# Learning a binding site one mutation at a time

An arginine dominates this site. It stands where a surface loop meets a helix, offering a long, positively charged side chain that a binder can meet with an acid, a flat ring or its own backbone. It belongs to a DUF5615 family PIN-like protein from Actinomycetota, the target throughout. The binder is a nanobody, a single antibody domain that reaches its target mainly through three loops, CDR1, CDR2 and CDR3.

Target sequence: MRLFIDEHYPLEIARELRERDHDVASAIERDDLASSDDSFIFDRLQAERRAIMTNNHRDWRPLCADAIQAGEDHYGLILTADRTLARTRSNIRRFVELLDALFAANPAEDALVNHERWLP

Starting nanobody sequence: DVQLQASGGGSVQAGGSLRLSCVASQNISIFFELGWYRQVPGSQRERVALIADDDTFYAGSVEGRFTISRDNAKNSIYLQMNNLKPEDSAVYYCRAIDSNDYWGQGTQVTVSS

The two are predicted to dock like this:
Amino acid sequence: MRLFIDEHYPLEIARELRERDHDVASAIERDDLASSDDSFIFDRLQAERRAIMTNNHRDWRPLCADAIQAGEDHYGLILTADRTLARTRSNIRRFVELLDALFAANPAEDALVNHERWLP
Amino acid sequence: DVQLQASGGGSVQAGGSLRLSCVASQNISIFFELGWYRQVPGSQRERVALIADDDTFYAGSVEGRFTISRDNAKNSIYLQMNNLKPEDSAVYYCRAIDSNDYWGQGTQVTVSS
Repeated sequence: MRLFIDEHYPLEIARELRERDHDVASAIERDDLASSDDSFIFDRLQAERRAIMTNNHRDWRPLCADAIQAGEDHYGLILTADRTLARTRSNIRRFVELLDALFAANPAEDALVNHERWLP
Repeated sequence: DVQLQASGGGSVQAGGSLRLSCVASQNISIFFELGWYRQVPGSQRERVALIADDDTFYAGSVEGRFTISRDNAKNSIYLQMNNLKPEDSAVYYCRAIDSNDYWGQGTQVTVSS
């Protein structure tokens, strides 16, 4: 599994996961994506075979659905909700532990292809 | 509930300097990222500079000329712009991000040759 984390999560989550040898990209660090629309970002992440973690299902579900309807794949959509897993600095360790376990259970690049998951 | 007030824009000649300021209505240490963006009419907003924790990120077109900084005691973010070029002319916006996304009102920078 390869992961992309959107800009609305603390950067430290991605850094700690990379220290554990996971392939994780953060929108914060991706200057090449920073001035692009969601459609362009989605296409680049699918070319990189990355699952996408976001709280913003409104913007990302339609892009995933459009890809499937076009006979293309997406590499997974991981959703979070603040009610169950708040995006705060105090929860960085909790995010890292949950994602570390998700990586361990899903080692293949295509493990989450065309699937949607909720975290926790 | 978060207000961002951008200021410090103006007109300068090429090679000049400006310092932009952005004051937040609450403690800026809570944000995951603080940044400056710019927009020319008819184009998308471009990320210029960003602070995330102790790290800074710059667009290639401004690296070495612009410096982003913050002062947590004043709830303020700054953009020091040196060696300004006509292509730096834009409306500059500050942005703060936690689980939500907050934008300041723009401040105009105009660089004449």

Residues are numbered sequentially along each chain as shown. Every structure and every outcome below is computed with a predictive model, not measured in a laboratory.

The arginine is the target's R89. In the starting design, the binder's D53 forms a salt bridge with it, F32 lies against it, and the backbone of F31 hydrogen-bonds to it. Elsewhere, the binder's R95 pairs with the target's E7, D55 pairs with R15, and I97 packs against E7 and H8. The framework residue R47 pairs with the target's D31 and also hydrogen-bonds to the backbone of I28. F57 rests on E29.

Each round changes the working design, which is the best design so far. Before reading on from a mutation, try to guess its effect.

## Round 1: S to A at position 29, D to V at position 55

When S to A at position 29 (CDR1) and D to V at position 55 (CDR2) are introduced into the working design, predicted binding to the target holds steady. The working design stays as it was.

D55 starts in a salt bridge with the target's R15, and V55 has no charge to keep it. In the model, however, the neighboring D54 forms a salt bridge with R15 instead, which may be why the loss costs so little. Position 29 only grazes R89 before and after.

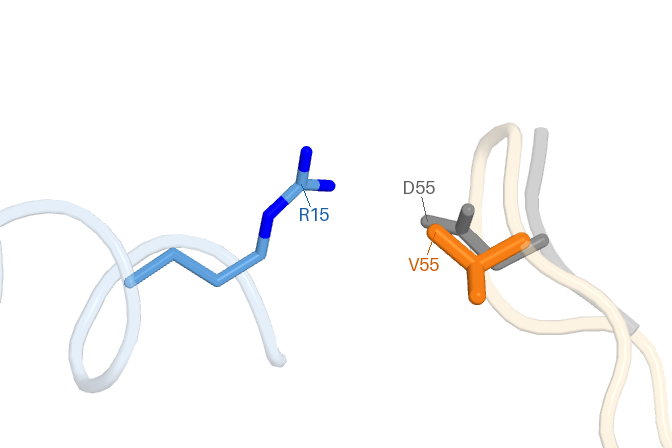
D to V at position 55, with the old side chain in gray, the new one in orange and the target's R15 in blue. In every panel, a dashed line is a polar contact in that particular model; the text follows the consensus of the predictions, so the two can differ.

## Round 2: S to L at position 99, N to Y at position 100

With S to L at position 99 and N to Y at position 100, both in CDR3, the binder is predicted to bind the target less tightly. The working design is kept.

L99 preserves what S99 does: its backbone hydrogen-bonds to the target's R87 and its side chain packs there. N100 has only a marginal contact with H8, and Y100 settles on nothing. D101 even gains a hydrogen bond to H8. The contacts therefore don't explain the decline, and the pair can't be separated.

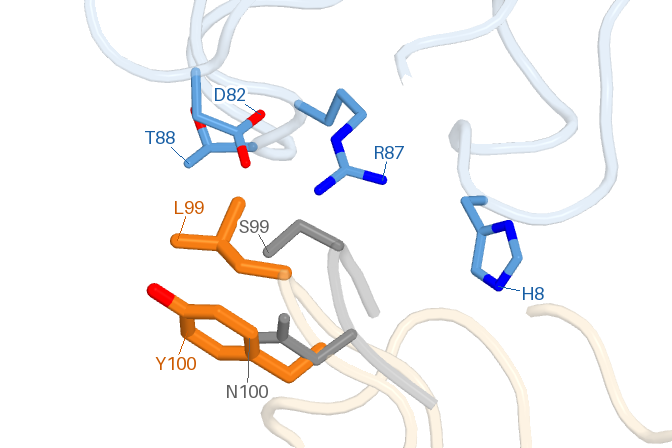
S to L at position 99 and N to Y at position 100, near the target's H8, D82, R87 and T88.

## Round 3: I to V at position 97

Taken on its own, I to V at position 97 in CDR3 is predicted to favor binding. V97 joins the working design.

Both side chains are greasy and branched, and both pack on the target's E7 and H8. Valine is merely smaller. Around it, D101 gains a hydrogen bond to H8 but also comes near E7, which carries the same negative charge. The new hydrogen bond may contribute to the gain, though the contacts at position 97 itself are no different.

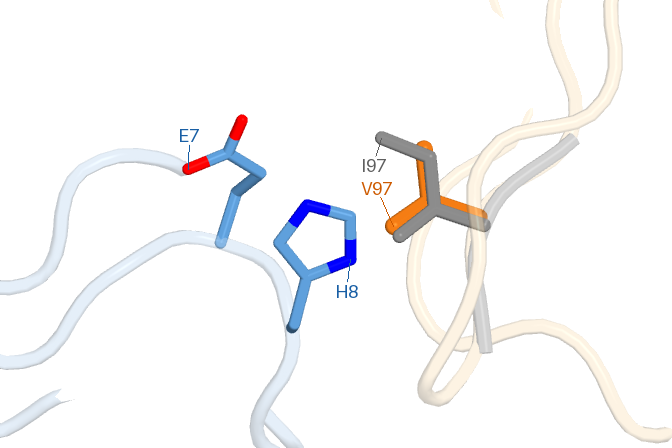
I to V at position 97, beside the target's E7 and H8.

## Round 4: F to Y at position 32, S to L at position 99

Next come F to Y at position 32 (CDR1) and S to L at position 99 (CDR3). Predicted verdict: a large loss. Neither mutation is carried forward.

In the working design, F32 packs across the target's H8, Y9, P10 and R89, while S99 contacts R87. With both changes, the model no longer places the binder reliably, so there are no new contacts to interpret. Tyrosine keeps the aromatic ring but adds a polar hydroxyl, which may sit poorly in this packed spot. Since L99 is also present, that remains a suspicion.

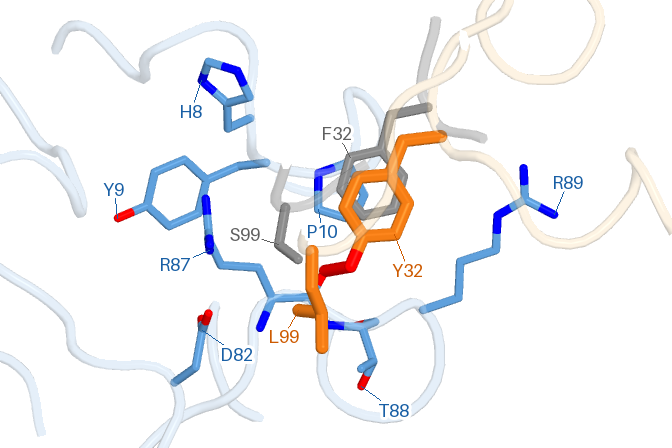
F to Y at position 32 and S to L at position 99, near the target's H8, Y9, P10, D82, R87, T88 and R89.

## Round 5: E to D at position 33, N to F at position 100

Binding-wise, the variant with E to D at position 33 (CDR1) and N to F at position 100 (CDR3) is predicted to be impaired. The working design is unchanged.

D33 is shorter than E33 but equally negative, and it makes the same light contacts with the target's E7 and I28. F100 does no more at H8 than N100 did. F32 gains packing on R87 and T88, and F57 gains L11, but V97 loses its packing on E7. That lost contact may matter; which mutation causes it is unclear.

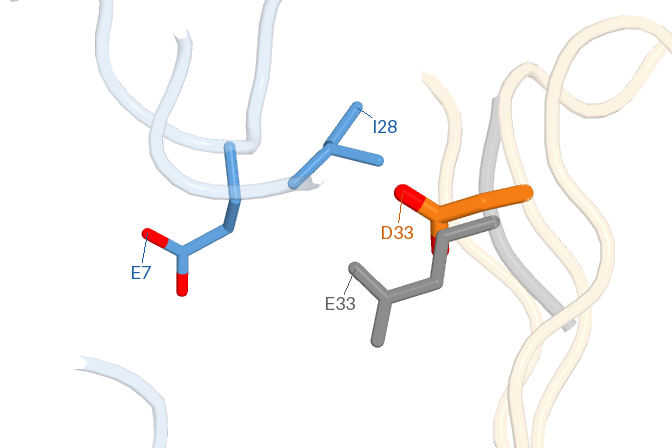
E to D at position 33, beside the target's E7 and I28.

## Round 6: D to Y at position 98

When D to Y at position 98 in CDR3 is introduced into the working design, predicted binding to the target declines. D98 stays.

D98 sits at the margin of the interface, near the target's E7 and H8. The much larger Y98 touches H8, R87 and T88, but only lightly. Meanwhile V97 loses its packing on E7 and S99 loses its packing on R87. E33 and F57 both gain contact with I28, evidently without making up the difference. A bulky ring here may disturb its CDR3 neighbors more than it helps.

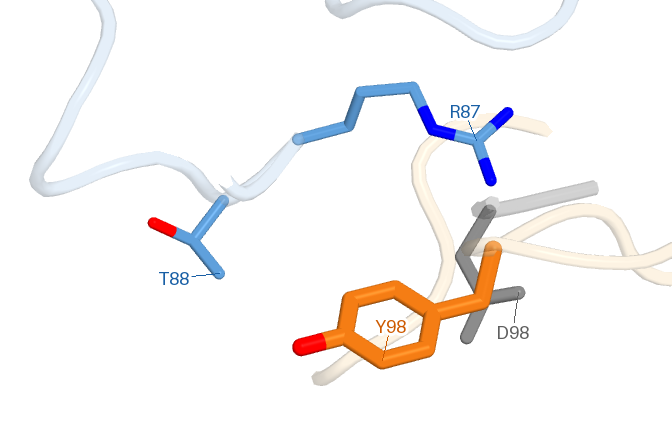
D to Y at position 98, near the target's R87 and T88.

## Round 7: E to N at position 33, A to S at position 52

With E to N at position 33 (CDR1) and A to S at position 52 (CDR2), the binder is predicted to bind the target more tightly. Both mutations enter the working design.

E33 brushes the target's E7 and I28. N33 packs on I28, and its side chain hydrogen-bonds to the backbone of E7. Asparagine also removes a negative charge from the neighborhood of the negative E7, a plausible source of the gain. S52 touches L11 and I28 as lightly as A52 did, while nearby F57 gains packing on both. The share owed to S52 is unknown.

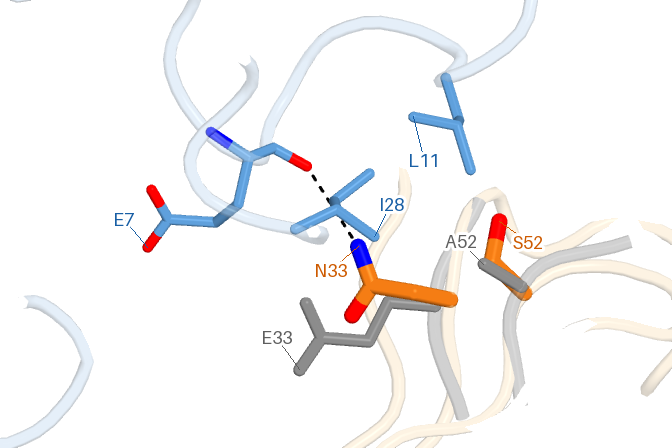
E to N at position 33 and A to S at position 52, near the target's E7, L11 and I28.

## Round 8: L to Y at position 50, S to Y at position 99

Taken together, L to Y at position 50 (CDR2) and S to Y at position 99 (CDR3) are predicted to disfavor binding strongly. The working design keeps L50 and S99.

On paper the contacts look richer. Y50 packs on the target's I28, which L50 only skims. Y99 keeps the backbone hydrogen bond to R87 and packs on D82, R87 and T88. Yet F32 loses its packing on R89. Two large side chains may crowd the interface, but the contacts alone don't account for so large a loss.

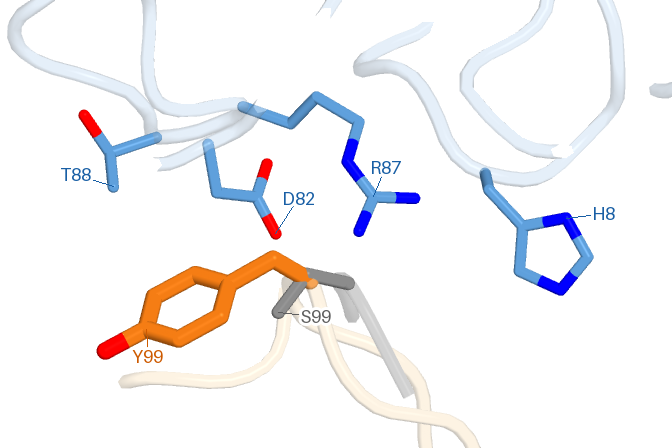
S to Y at position 99, near the target's H8, D82, R87 and T88.

## Round 9: R to L at position 95

The mutation is R to L at position 95, in CDR3. Predicted verdict: loss. R95 remains in the working design.

R95 forms a salt bridge with the target's E7. Leucine has no charge to offer, and L95 finds no lasting contact. F32 also loses R89, and S99 loses R87. New packing by Q44 on D37 and by L50 on I28 doesn't compensate. Because this mutation is tested alone, the result points to position 95, and the missing positive charge is the likeliest reason.

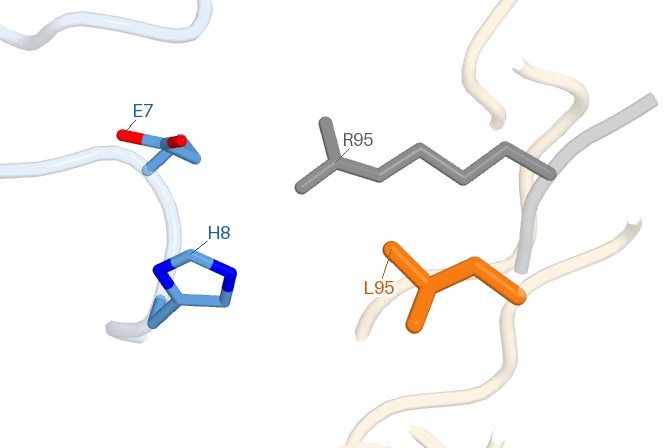
R to L at position 95, beside the target's E7 and H8.

## Round 10: D to N at position 98

Binding-wise, the variant with D to N at position 98 in CDR3 is predicted to be unchanged. The working design keeps D98.

Asparagine is close to aspartate in size but has no charge. In the model, the backbone of N98 hydrogen-bonds to the target's H8, where D98 made only slight contact, and the backbone of S29 gains a hydrogen bond to R89. At the same time, D101 loses its hydrogen bond to H8. These shifts may roughly cancel.

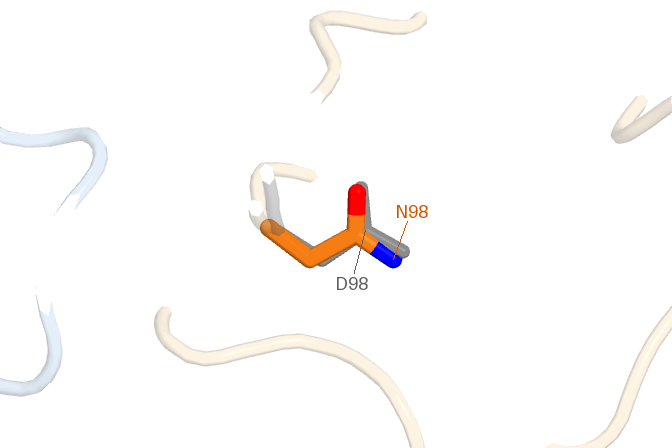
D to N at position 98, with no target residue close enough to be drawn.

## Round 11: D to E at position 53, V to I at position 97

When D to E at position 53 (CDR2) and V to I at position 97 (CDR3) are introduced into the working design, predicted binding to the target improves. Both are carried forward, returning position 97 to its starting residue.

E53 has the same charge as D53 on a longer side chain, and it keeps the salt bridge with the target's R89. I97 packs on E7 and H8 just as V97 did. The backbones of S29 and I30 gain hydrogen bonds to R89, and L50 packs on I28. These additions may help, but neither mutation can claim the credit. The contacts also don't explain why valine was favored earlier and isoleucine is acceptable now.

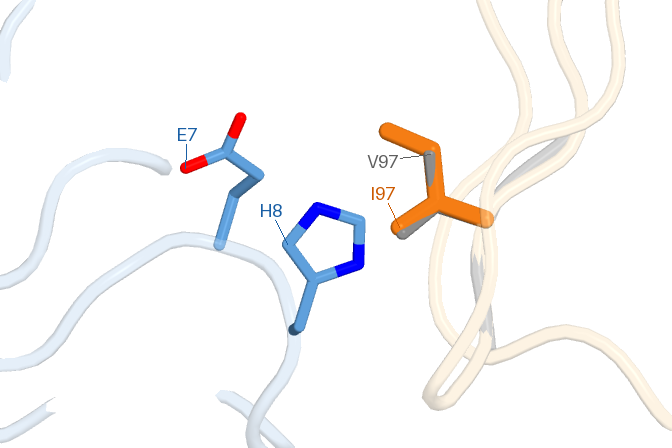
V to I at position 97, beside the target's E7 and H8.

## Round 12: F to L at position 32, F to M at position 57

With F to L at position 32 (CDR1) and F to M at position 57 (CDR2), the binder is predicted to bind the target much less tightly. Both phenylalanines stay in the working design.

F32 packs on the target's H8, Y9, P10, R87 and R89, while F57 covers L11, I28 and E29. The mutant's placement is too uncertain to read contacts from. Leucine and methionine are greasy but lack an aromatic ring, so losing two flat surfaces may be costly. At position 32 a ring may not be enough by itself, since tyrosine also appeared in a losing pair.

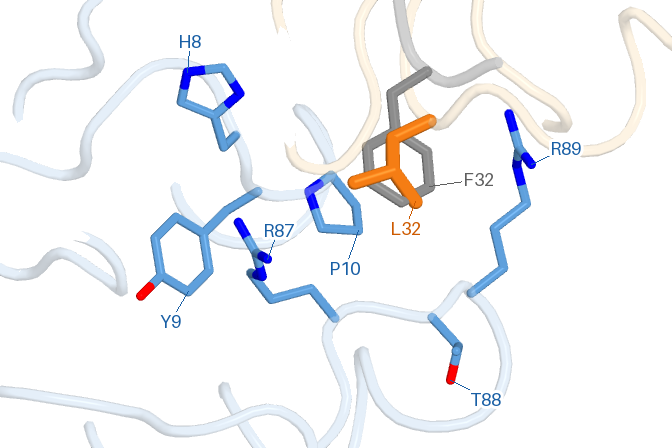
F to L at position 32, near the target's H8, Y9, P10, R87, T88 and R89.

## Round 13: I to Y at position 97

Taken on its own, I to Y at position 97 in CDR3 is predicted to favor binding. Y97 enters the working design.

I97 packs on the target's E7 and H8. Y97 does the same and adds a hydrogen bond to E7, something isoleucine's side chain can't do. The exchange has costs: F32 loses its packing on H8 while gaining T88, and N33 gives up both its hydrogen bond to the backbone of E7 and its packing on I28. Tyrosine's mix of ring and polar group probably outweighs them.

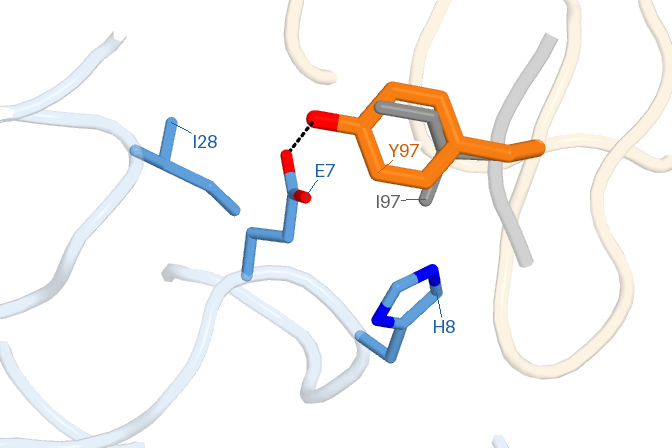
I to Y at position 97, near the target's E7, H8 and I28.

## Round 14: E to D at position 53, Y to S at position 97

This round pairs E to D at position 53 (CDR2) with Y to S at position 97 (CDR3). Predicted verdict: loss. The working design keeps E53 and Y97.

D53 retains the salt bridge with the target's R89. S97, by contrast, holds none of Y97's contacts with E7 and H8. N33 recovers its hydrogen bond to the backbone of E7 and its packing on I28, and D101 packs on H8, but the balance is still unfavorable. Serine is probably too small to fill tyrosine's role, though the shorter acid at position 53 may contribute.

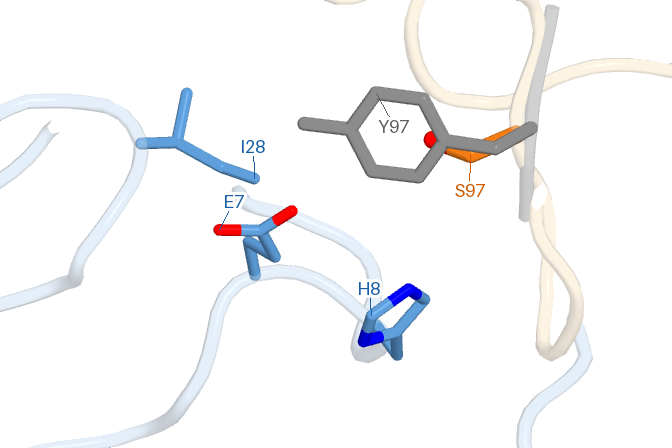
Y to S at position 97, near the target's E7, H8 and I28.

## Round 15: R to H at position 95, D to F at position 98

Binding-wise, the variant with R to H at position 95 and D to F at position 98, both in CDR3, is predicted to be severely impaired. The working design is unchanged.

H95 loses the salt bridge with the target's E7, and F98 finds no stable partner. Y97 also loses its hydrogen bond to E7 and its packing there. N33 regains its bond to the backbone of E7, but that is small relief. Histidine is shorter than arginine and much less reliably charged, a likely part of the problem. F98's share is unresolved.

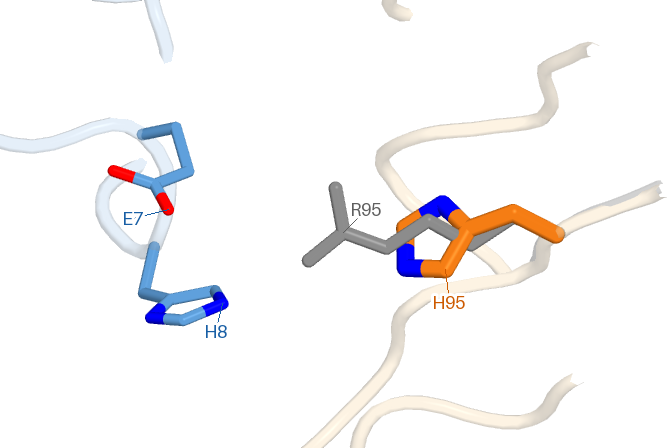
R to H at position 95, beside the target's E7 and H8.

## Round 16: N to F at position 33, Y to K at position 97

When N to F at position 33 (CDR1) and Y to K at position 97 (CDR3) are introduced into the working design, predicted binding to the target declines sharply. N33 and Y97 are retained.

N33 lightly touches the target's E7 and I28, and Y97 packs on E7 and H8 with a hydrogen bond to E7. The model finds no trustworthy placement for the mutant. Lysine's positive charge might seem suited to E7, but it lacks tyrosine's ring, while F33 lacks asparagine's polar group. Either change could be responsible.

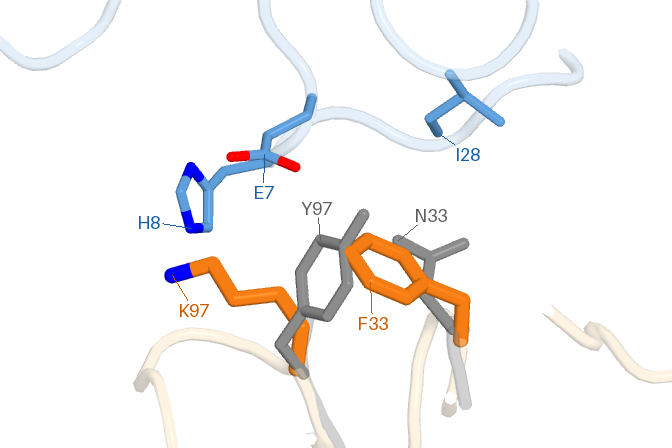
Y to K at position 97 and N to F at position 33, laid onto the earlier design's pose near the target's E7, H8 and I28.

## Round 17: L to F at position 50, R to A at position 95

With L to F at position 50 (CDR2) and R to A at position 95 (CDR3), the binder is predicted to bind the target much less tightly. The working design keeps L50 and R95.

F50 packs on the target's I28 more fully than L50, and N33 gains hydrogen bonds to the backbones of E7 and Y9. But A95 is short and uncharged, so the salt bridge with E7 disappears. F32 loses T88 and R89, and S99 loses R87. The missing charge probably contributes, as it did when R95 was changed alone; the effect of F50 can't be isolated.

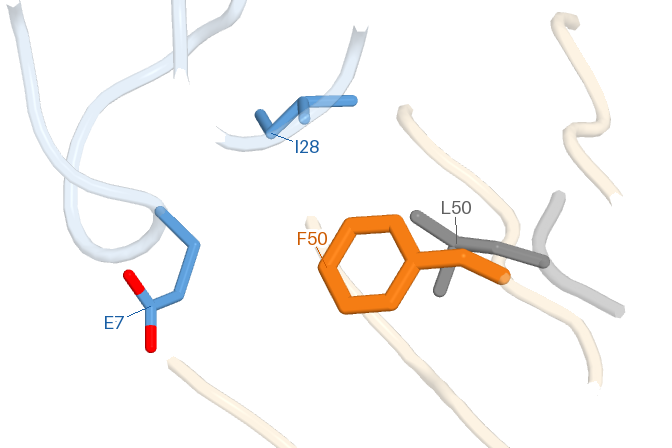
L to F at position 50, near the target's E7 and I28.

## The final design

The best design overall is the one reached with Y97 in round 13. It differs from the start by N33, S52, E53 and Y97, and its predicted improvement over the start is large.

Final nanobody sequence: DVQLQASGGGSVQAGGSLRLSCVASQNISIFFNLGWYRQVPGSQRERVALISEDDTFYAGSVEGRFTISRDNAKNSIYLQMNNLKPEDSAVYYCRAYDSNDYWGQGTQVTVSS

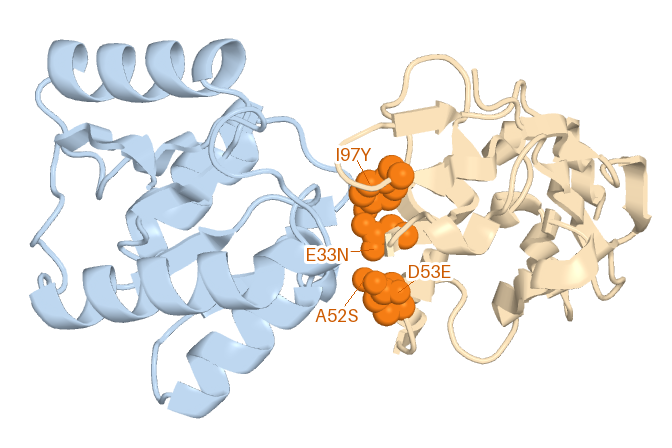
The whole final complex, with the target in pale blue, the binder in pale orange and the side chains that differ from the start as orange spheres.

## What this target wants from a binder

The predictions favor meeting the target's R89 with an acid at position 53, phenylalanine at position 32 and backbone hydrogen bonds from CDR1. Aspartate and glutamate both keep the salt bridge; glutamate's advantage is suggested only by paired mutations.

At E7, the clearest need is a positive charge at position 95. Arginine's replacements all lose the salt bridge, and leucine loses predicted binding on its own. Beside it, position 97 favors a side chain that packs on E7 and H8, with tyrosine the best found. Serine and lysine fare badly there, though always with a partner mutation. At position 33, neutral, polar asparagine looks preferable to an acid near E7, again with paired evidence.

Over L11, I28 and E29, phenylalanine at position 57 is the sensible choice to keep. R47, which reaches D31 and I28, is never tested, so its importance is inferred from its contacts alone. D55 looks more forgiving, because D54 can take over its pairing with R15.

The main things to avoid are losing the charge at position 95 and placing a large ring at position 98, where tyrosine alone is unfavorable but asparagine is neutral. Larger side chains at positions 50 and 99 also deserve caution, although they were never tested alone. The broader lesson is that added contacts don't guarantee better predicted binding: a new side chain must also leave its neighbors' good contacts in place.